Minibinder design against NADH-quinone oxidoreductase subunit C

The target is NADH-quinone oxidoreductase subunit C from Actinomycetota, possibly a single domain of it.

Target sequence: MTDEVHADEVHTDEGSSAAPGHPTLRALAEAFPSVGWEEFRPPAGPYQPIAHVDRGDLVAFLTAARDAGFETFVDLCGVDHLGRRPRFEVVIGILSIRDRLRLRIRVPVPGDDPVVPTITGVYAGANFYERETWDLFGIEFEGHPDLARLLLPDDWEGHPLRKDYGVGSVPVQFKAAHRVR

Starting minibinder sequence: SAFERLLDEAEELLEEVVADAEDDDDHEEGERFFSSIRLARRVSGRRGDERRYKRALYFLLRHLERFVEYYDIDERQARRAAAIKAHIYELLR

Computed backbone of the complex, before any changes:
């Protein structure tokens, strides 16, 4: 009995799905080949490339981005994609003043395990934004020094920006709510 | 109240701008601005907690600024956004 000869190929590093043009971003893409890239050119806002980063790579990616010149933390917020898997995202904005370049990081987060690492060790300015996100969406930031409610009263039940929150489900239909009736 | 009127004005601006926008990923910035308005309304009844009140105003300001950065707004809408920002700054004083 003879086995078929299989041409096993050498391991191939997977590149980014859409490699960025900017040299700084290309260096990040080469260092993190599992990261997906997307370009965003809003009609009125700044050019803002997007990196899709798994939560397991997040701290390492942000550390490398900071060391590459993205020293300014801009924003961190949650998103609930109720009908999608993974259900949640954490969206982070950072800025390189030197390169005059913004970078948006999108981190998918599972609905049944809504945990990501804190980024406060990379960007201290994220502290209150992580508390806001936990407060509103119930996404936990593992390692945060004081993950407590920030905007809602301490006795509030639940996380009101989740799209399946009681009467709070209306916000998840934002696009439908603003359509002309 | 003046605070509630500020939030009404912010919500009206949001609704107008988003109604004009093309259906795309820009809606995350709209959702965040809407969320900031909702939360500001929620904490307004707790004015005895000055820190939560001011944090809600900073949250609102940040998301208004990002909203107008990402959406294509006209000159009238820009003036309305500037007026809302001025009012937020007055309340933060």

All structures and binding effects described here are inferred by computation, not observed in experiments.

Trial 1 makes R62I and Y70F in the starting design, which serves as the first template, and comes out behind in the prediction. The replacements remove a charge and a hydroxyl from binder helix 3. Neither sequence docks reliably, so contacts cannot explain the difference, and the template stays.

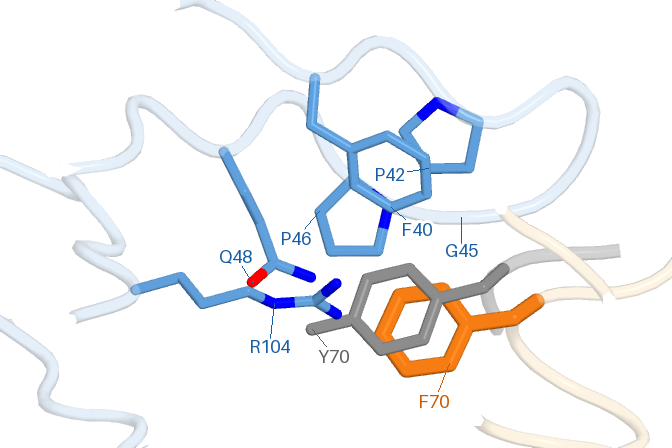
Y70F with target F40, P42, Q48 and R104, showing the old side chain in gray, the new one in orange and the target's residues in blue. Throughout, dashed lines are the polar contacts of just the one model drawn; the description keeps to bonds found in a majority of the models.

Trial 2 combines E15K and A19V in helix 1 with E31D in helix 2, and predicted binding is reduced. Together they reverse one charge, enlarge a small side chain and shorten an acidic one. The binder still lacks a dependable placement, leaving the cause unclear, and none is kept.

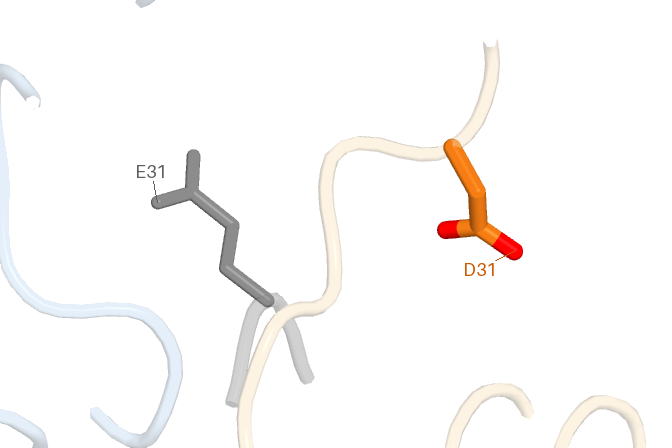
E31D, with the old binder overlaid on the new pose and no target residue near enough to draw.

Trial 3 puts E29P, R32M and S35N into helix 2, and computed binding goes up. The binder now settles into a defined position, with M32 against target C77 and N35 against target L161, while P29 makes no lasting contact. Methionine plausibly suits the nonpolar surface at C77 better than a charged arginine, though the replacements are not tested separately. This becomes the template.

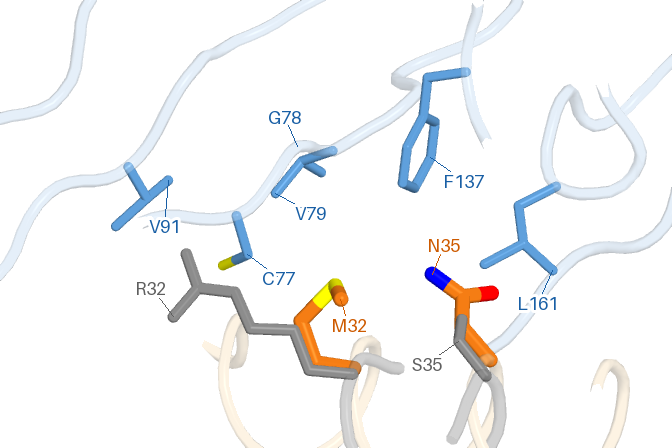
R32M and S35N with target C77, V79, F137 and L161.

Trial 4 tries Y70D in helix 3 and I73V in the following loop, leaving predicted binding essentially unchanged. Binder Y70 lies against target F40, P42 and Q48, whereas aspartate hydrogen-bonds to Q48 and forms a salt bridge with target R104. Polar bonds may roughly compensate for the lost ring. Position 73 has no consistent contact either way. Elsewhere, binder H27 reaches target F40, and binder D26 is no longer close to the like charge of target E38. The template is retained.

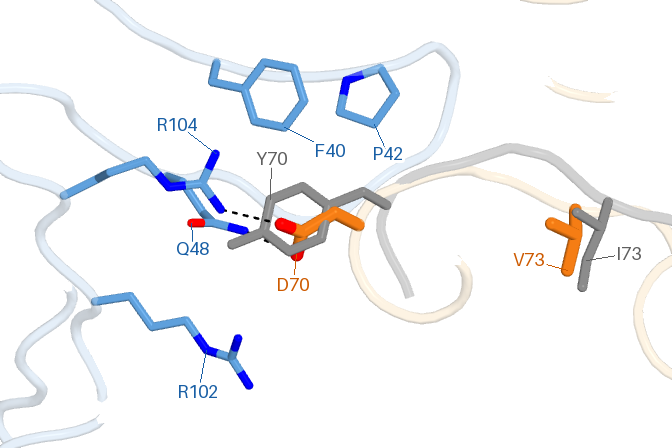
Y70D and I73V with target F40, P42, Q48 and R104.

Trial 5, with E28S, N35Y and R62Y, falls far behind in the prediction. In the template, binder E28 touches target V91 and pairs with R104, binder N35 meets target L161, and binder R62 rests on target Y129 while pairing with E132. The variant has no reliable docking position. Removing the charged partners or crowding position 35 could each be responsible, and the changes are dropped.

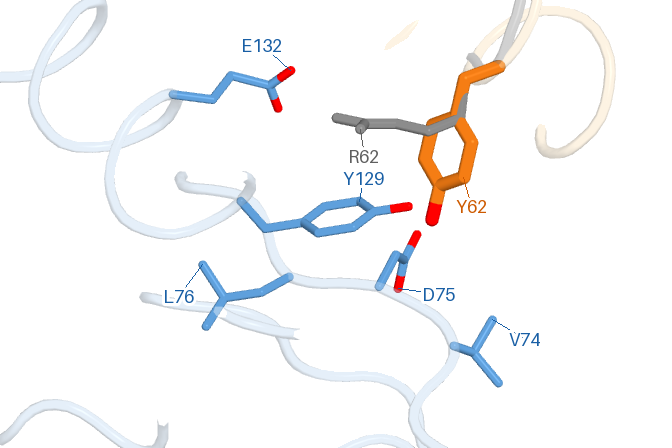
R62Y overlaid on the earlier pose, with target D75, Y129 and E132.

Trial 6 introduces N35H, H63Y and D72Q and is expected to be a much weaker binder. Its placement becomes uncertain. In the template, binder H63 and D72 only graze target C77 and A44, respectively, while N35 sits against target L161. Larger rings may not fit at 35 or 63, but the effects cannot be separated. The template stands.

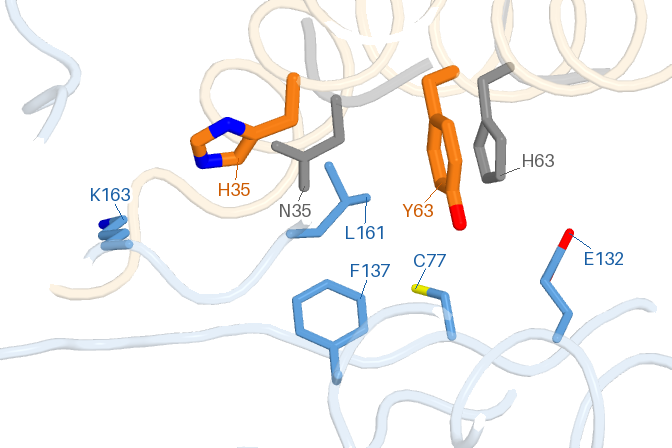
N35H and H63Y with target C77, F137 and L161.

In trial 7, D26Y and E31Q lower computed binding. Binder D26, in the loop before helix 2, has mixed surroundings: it pairs with target R106 but lies near the negative target E38. Binder E31 forms a salt bridge with target K163 and touches F174. Neutral side chains cannot make these bridges, which may be why the variant fails to settle on the target. Neither is kept.

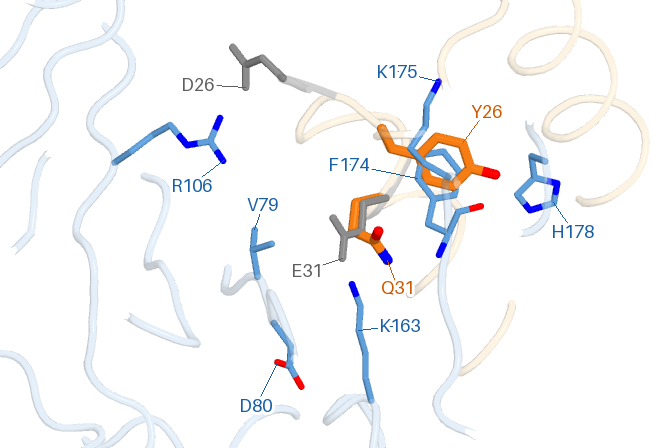
D26Y and E31Q overlaid on the earlier pose, with target R106, K163 and F174.

Trial 8 pairs D26N with R42L, and predicted binding is greatly improved. Binder N26 makes no persistent contact, giving up the bridge to target R106 but also the repulsion from E38. In helix 2, binder R42 lies against target P160 and Y165, and leucine keeps only P160. Binder Y70 gains a backbone hydrogen bond with target A44. Relief of repulsion and a nonpolar partner for proline are both plausible contributors, and both replacements enter the template.

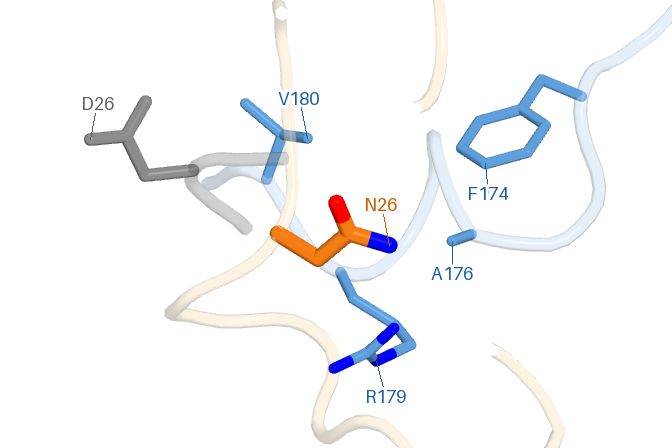
D26N, with the old binder overlaid on the new pose, near target F174, A176, R179 and V180.

Trial 9 makes A19V, E28M and E69L, and computed binding drops sharply. Binder E28 lies against target V79 and V91 and pairs with R104, but methionine only brushes them. Binder L69 loses the backbone hydrogen bond that E69 makes with target G45, and binder V19 merely skims target H178. Binder M32, F59 and Y70 also lose their hold on target F137, L161 and A44, respectively, suggesting a broadly loosened interface. The variant is discarded.

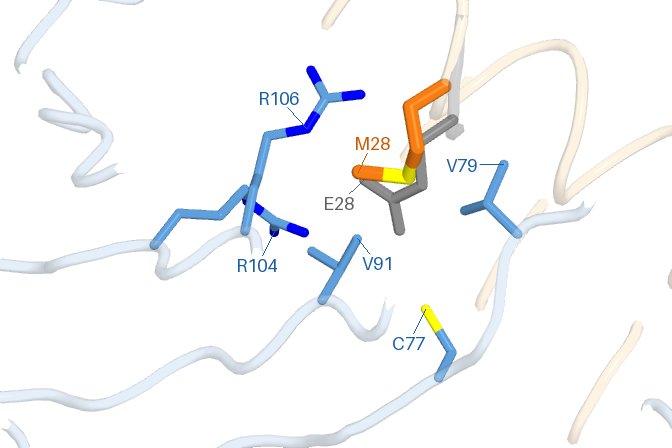
E28M with target V79, V91 and R104.

With E22W, E28Q and N35E, trial 10 also comes out far behind in the prediction. Binder Q28 keeps target V79 but loses V91, and its salt bridge to R104 becomes a hydrogen bond. Binder E35 still meets target L161, now placing a charge against a nonpolar side chain, and binder Y70 loses its backbone bond to target A44. These costs apparently outweigh new contacts from binder loop residue W22 to target K175 and H178, and from binder R62 to target D75. The template is unchanged.

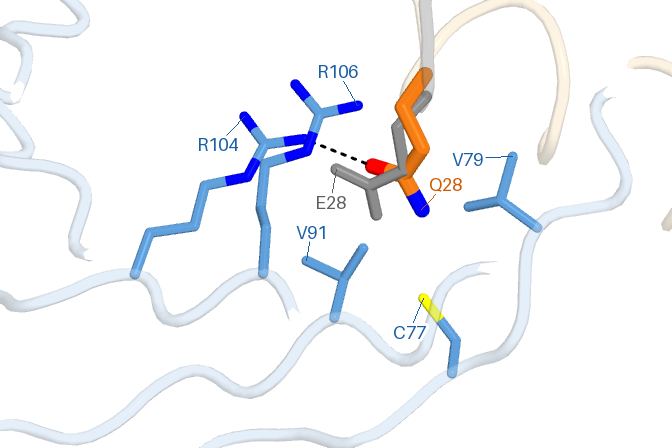
E28Q with target V79, V91 and R104.

Trial 11 carries H27F, R52W and R62M and is expected to be a weaker binder. Binder F27 gains contact with target F40. In helix 3, W52 covers target L151, L152 and P153 as arginine does, but lacks its hydrogen bond to the L152 backbone. Binder M62 loses the salt bridge to target E132 and hardly reaches Y129. The binder shifts, and its R55 leaves target L150. Nonpolar contact seems a poor substitute for these arginines' polar bonds, and nothing is carried forward.

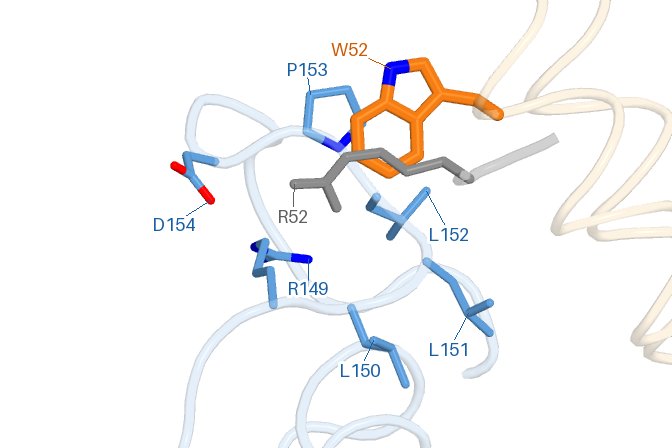
R52W with target L151, L152 and P153.

Trial 12 adds D23W and G30F, and predicted binding is reduced. Binder loop residue W23 reaches target R181, where aspartate has no regular partner. Binder G30 lightly touches target F174, but phenylalanine makes no stable contact, and neighboring binder E31 loses F174 too. The added bulk may displace F174 from helix 2. The template stays.

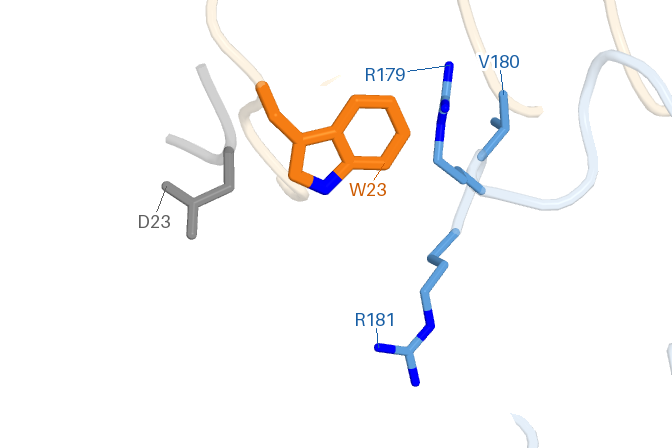
D23W, with the old binder overlaid on the new pose, near target R179, V180 and R181.

Trial 13 combines E28V, A56I and Y70D and comes out ahead in the prediction. Binder V28 gives up the bridge to target R104 but stays seated on V79 and V91. In helix 3, I56 fits against target L151, which alanine scarcely reaches. Binder D70 keeps target F40, trades P42, P43 and the A44 backbone bond for a hydrogen bond to Q48, and takes over the pairing with R104. Binder N26 also bonds to target R104, binder V43 meets target W156, and binder R66 no longer faces repulsion from R104.

Y70D brings no clear gain alongside I73V in trial 4, so its value may depend on context. Here it supplies a partner for target R104, which the serine, methionine and glutamine variants at binder position 28 leave without that salt bridge. All three replacements join the template.

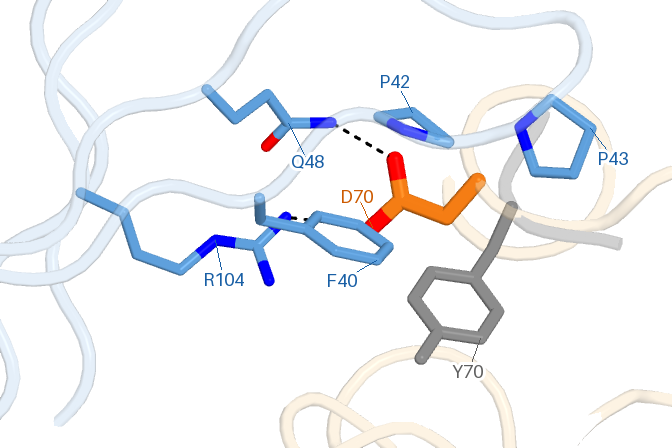
Y70D with target F40, P42, Q48 and R104.

Trial 14 tests N26F and D70Q, and computed binding stays about level. Binder position 26 leaves target F40 and R104 and instead makes backbone hydrogen bonds with target R179 and R181. Binder Q70 exchanges target F40, Q48 and R104 for contact with P42 and a backbone bond to A44, while binder M32 loses target F137. The new contacts seem to offset the old, so the bridge from position 70 is not indispensable. The template is retained.

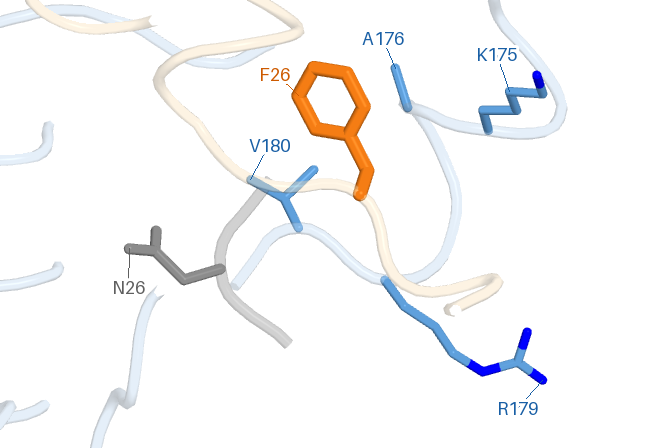
N26F, with the old binder overlaid on the new pose, near target K175, A176, R179 and V180.

In trial 15, N35F and F59Q greatly reduce predicted binding. In the template, binder F59 in helix 3 nestles among target E132, L136, L151 and L161, and binder N35 shares L161. The variant cannot be placed with confidence. Glutamine probably suits this leucine-rich pocket poorly, although every variant with a ring at position 35 has also lost its placement. Both are dropped.

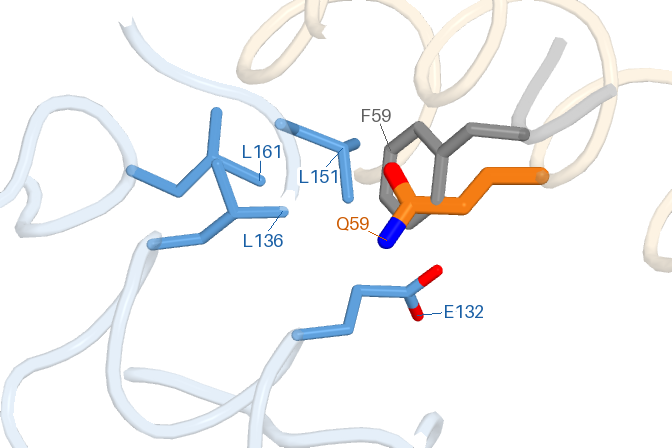
F59Q overlaid on the earlier pose, with target E132, L136, L151 and L161.

Trial 16 makes F59H and R66V, and computed binding goes down steeply. Binder H59 hydrogen-bonds to target E132 and keeps L151, but loses L136 and L161. Binder V66 sheds a repulsion from target R102 along with the salt bridge to D75. Binder N26 and R52 lose hydrogen bonds, and binder M32 leaves target F137. With trial 15, this suggests a need for a large nonpolar side chain at 59, though neither trial isolates it. The template stands.

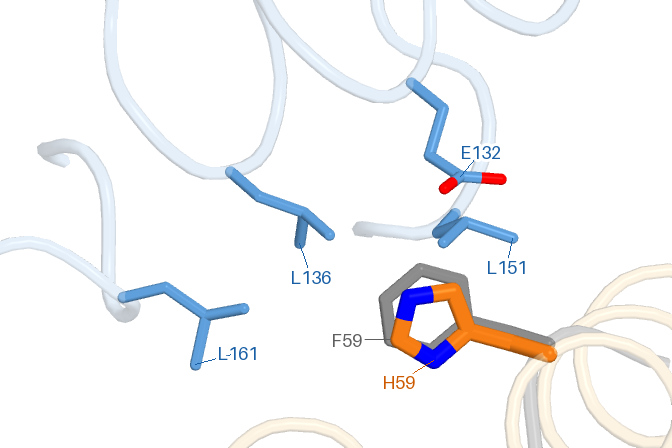
F59H with target E132, L136, L151 and L161.

Trial 17, with R52F and R62H, is expected to be a far weaker binder. Binder F52 still covers target L151, L152 and P153, but loses the hydrogen bond to the L152 backbone and the salt bridge to D154. Binder H62 gives up the bridges to target D75 and E132 and only grazes D75 and Y129. Binder I56 slips off target L151, while binder L39 gains target P160. As in trial 11, the arginines' reach and charge appear to matter, and the template keeps both.

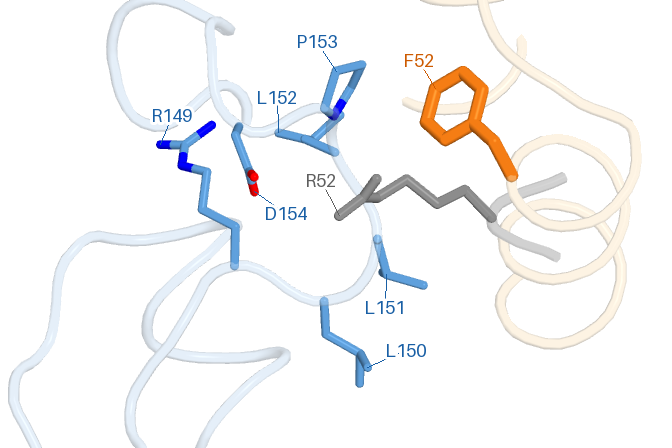
R52F with target L151, L152, P153 and D154.

Trial 18 makes the loop replacements H27D and D72V, and predicted binding is improved. Binder H27 touches and hydrogen-bonds to target K175, whereas aspartate forms a salt bridge with it and also meets F174. Neighboring binder N26 now bonds to target E38 and R106, and to R104 through a backbone hydrogen bond. Binder position 72 exchanges target P43 for a faint touch on A44. The contacts point to the loop around D27 as the likelier source of the gain, though this is not isolated. Both replacements are kept.

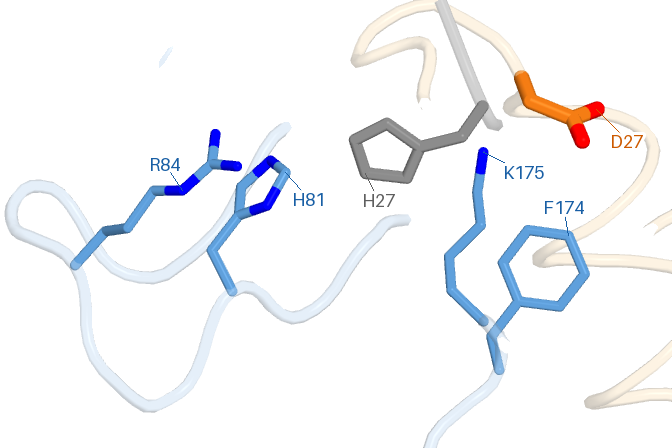
H27D with target H81, R84, F174 and K175.

The trial 18 design is the best overall. It carries D26N, H27D, E28V, E29P, R32M, S35N, R42L, A56I, Y70D and D72V, has a confidently modelled interface, and is predicted to bind far better than the start.

Final sequence: SAFERLLDEAEELLEEVVADAEDDDNDVPGEMFFNSIRLARLVSGRRGDERRYKRILYFLLRHLERFVEDYVIDERQARRAAAIKAHIYELLR

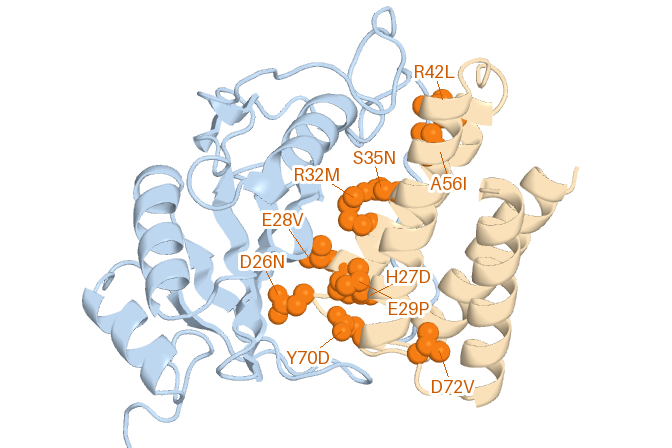
The final complex, with the target in pale blue, the binder in pale orange and side chains that differ from the start as orange spheres.

The predictions favor nonpolar side chains against the target's hydrophobic surfaces. Binder F59 fills the pocket of target L136, L151 and L161, with binder I56 alongside. Binder V28 covers target V79 and V91, binder M32 meets target C77 and F137, and binder L42 and V43 lie against target W156. Binder L14, V18 and F34 gather around target F174. Position 35, beside target L161, fares best as a compact, neutral asparagine.

Around these patches, the predictions favor complementary charges. Binder arginines at 52, 62 and 66 serve target D154, E132 and D75, while binder acids at 27, 31 and 70 pair with target K175, K163 and R104, respectively. Neutral binder N26 can bond to both target E38 and R106.

Changes to avoid, all judged from combined replacements, are a polar side chain at binder position 59, rings or an acid at 35, bulk at 30, and loss of the arginines at 52, 62 and 66 or the glutamate at 31. Aromatic additions that reach the edge of the site bring no predicted gain in the combinations tried.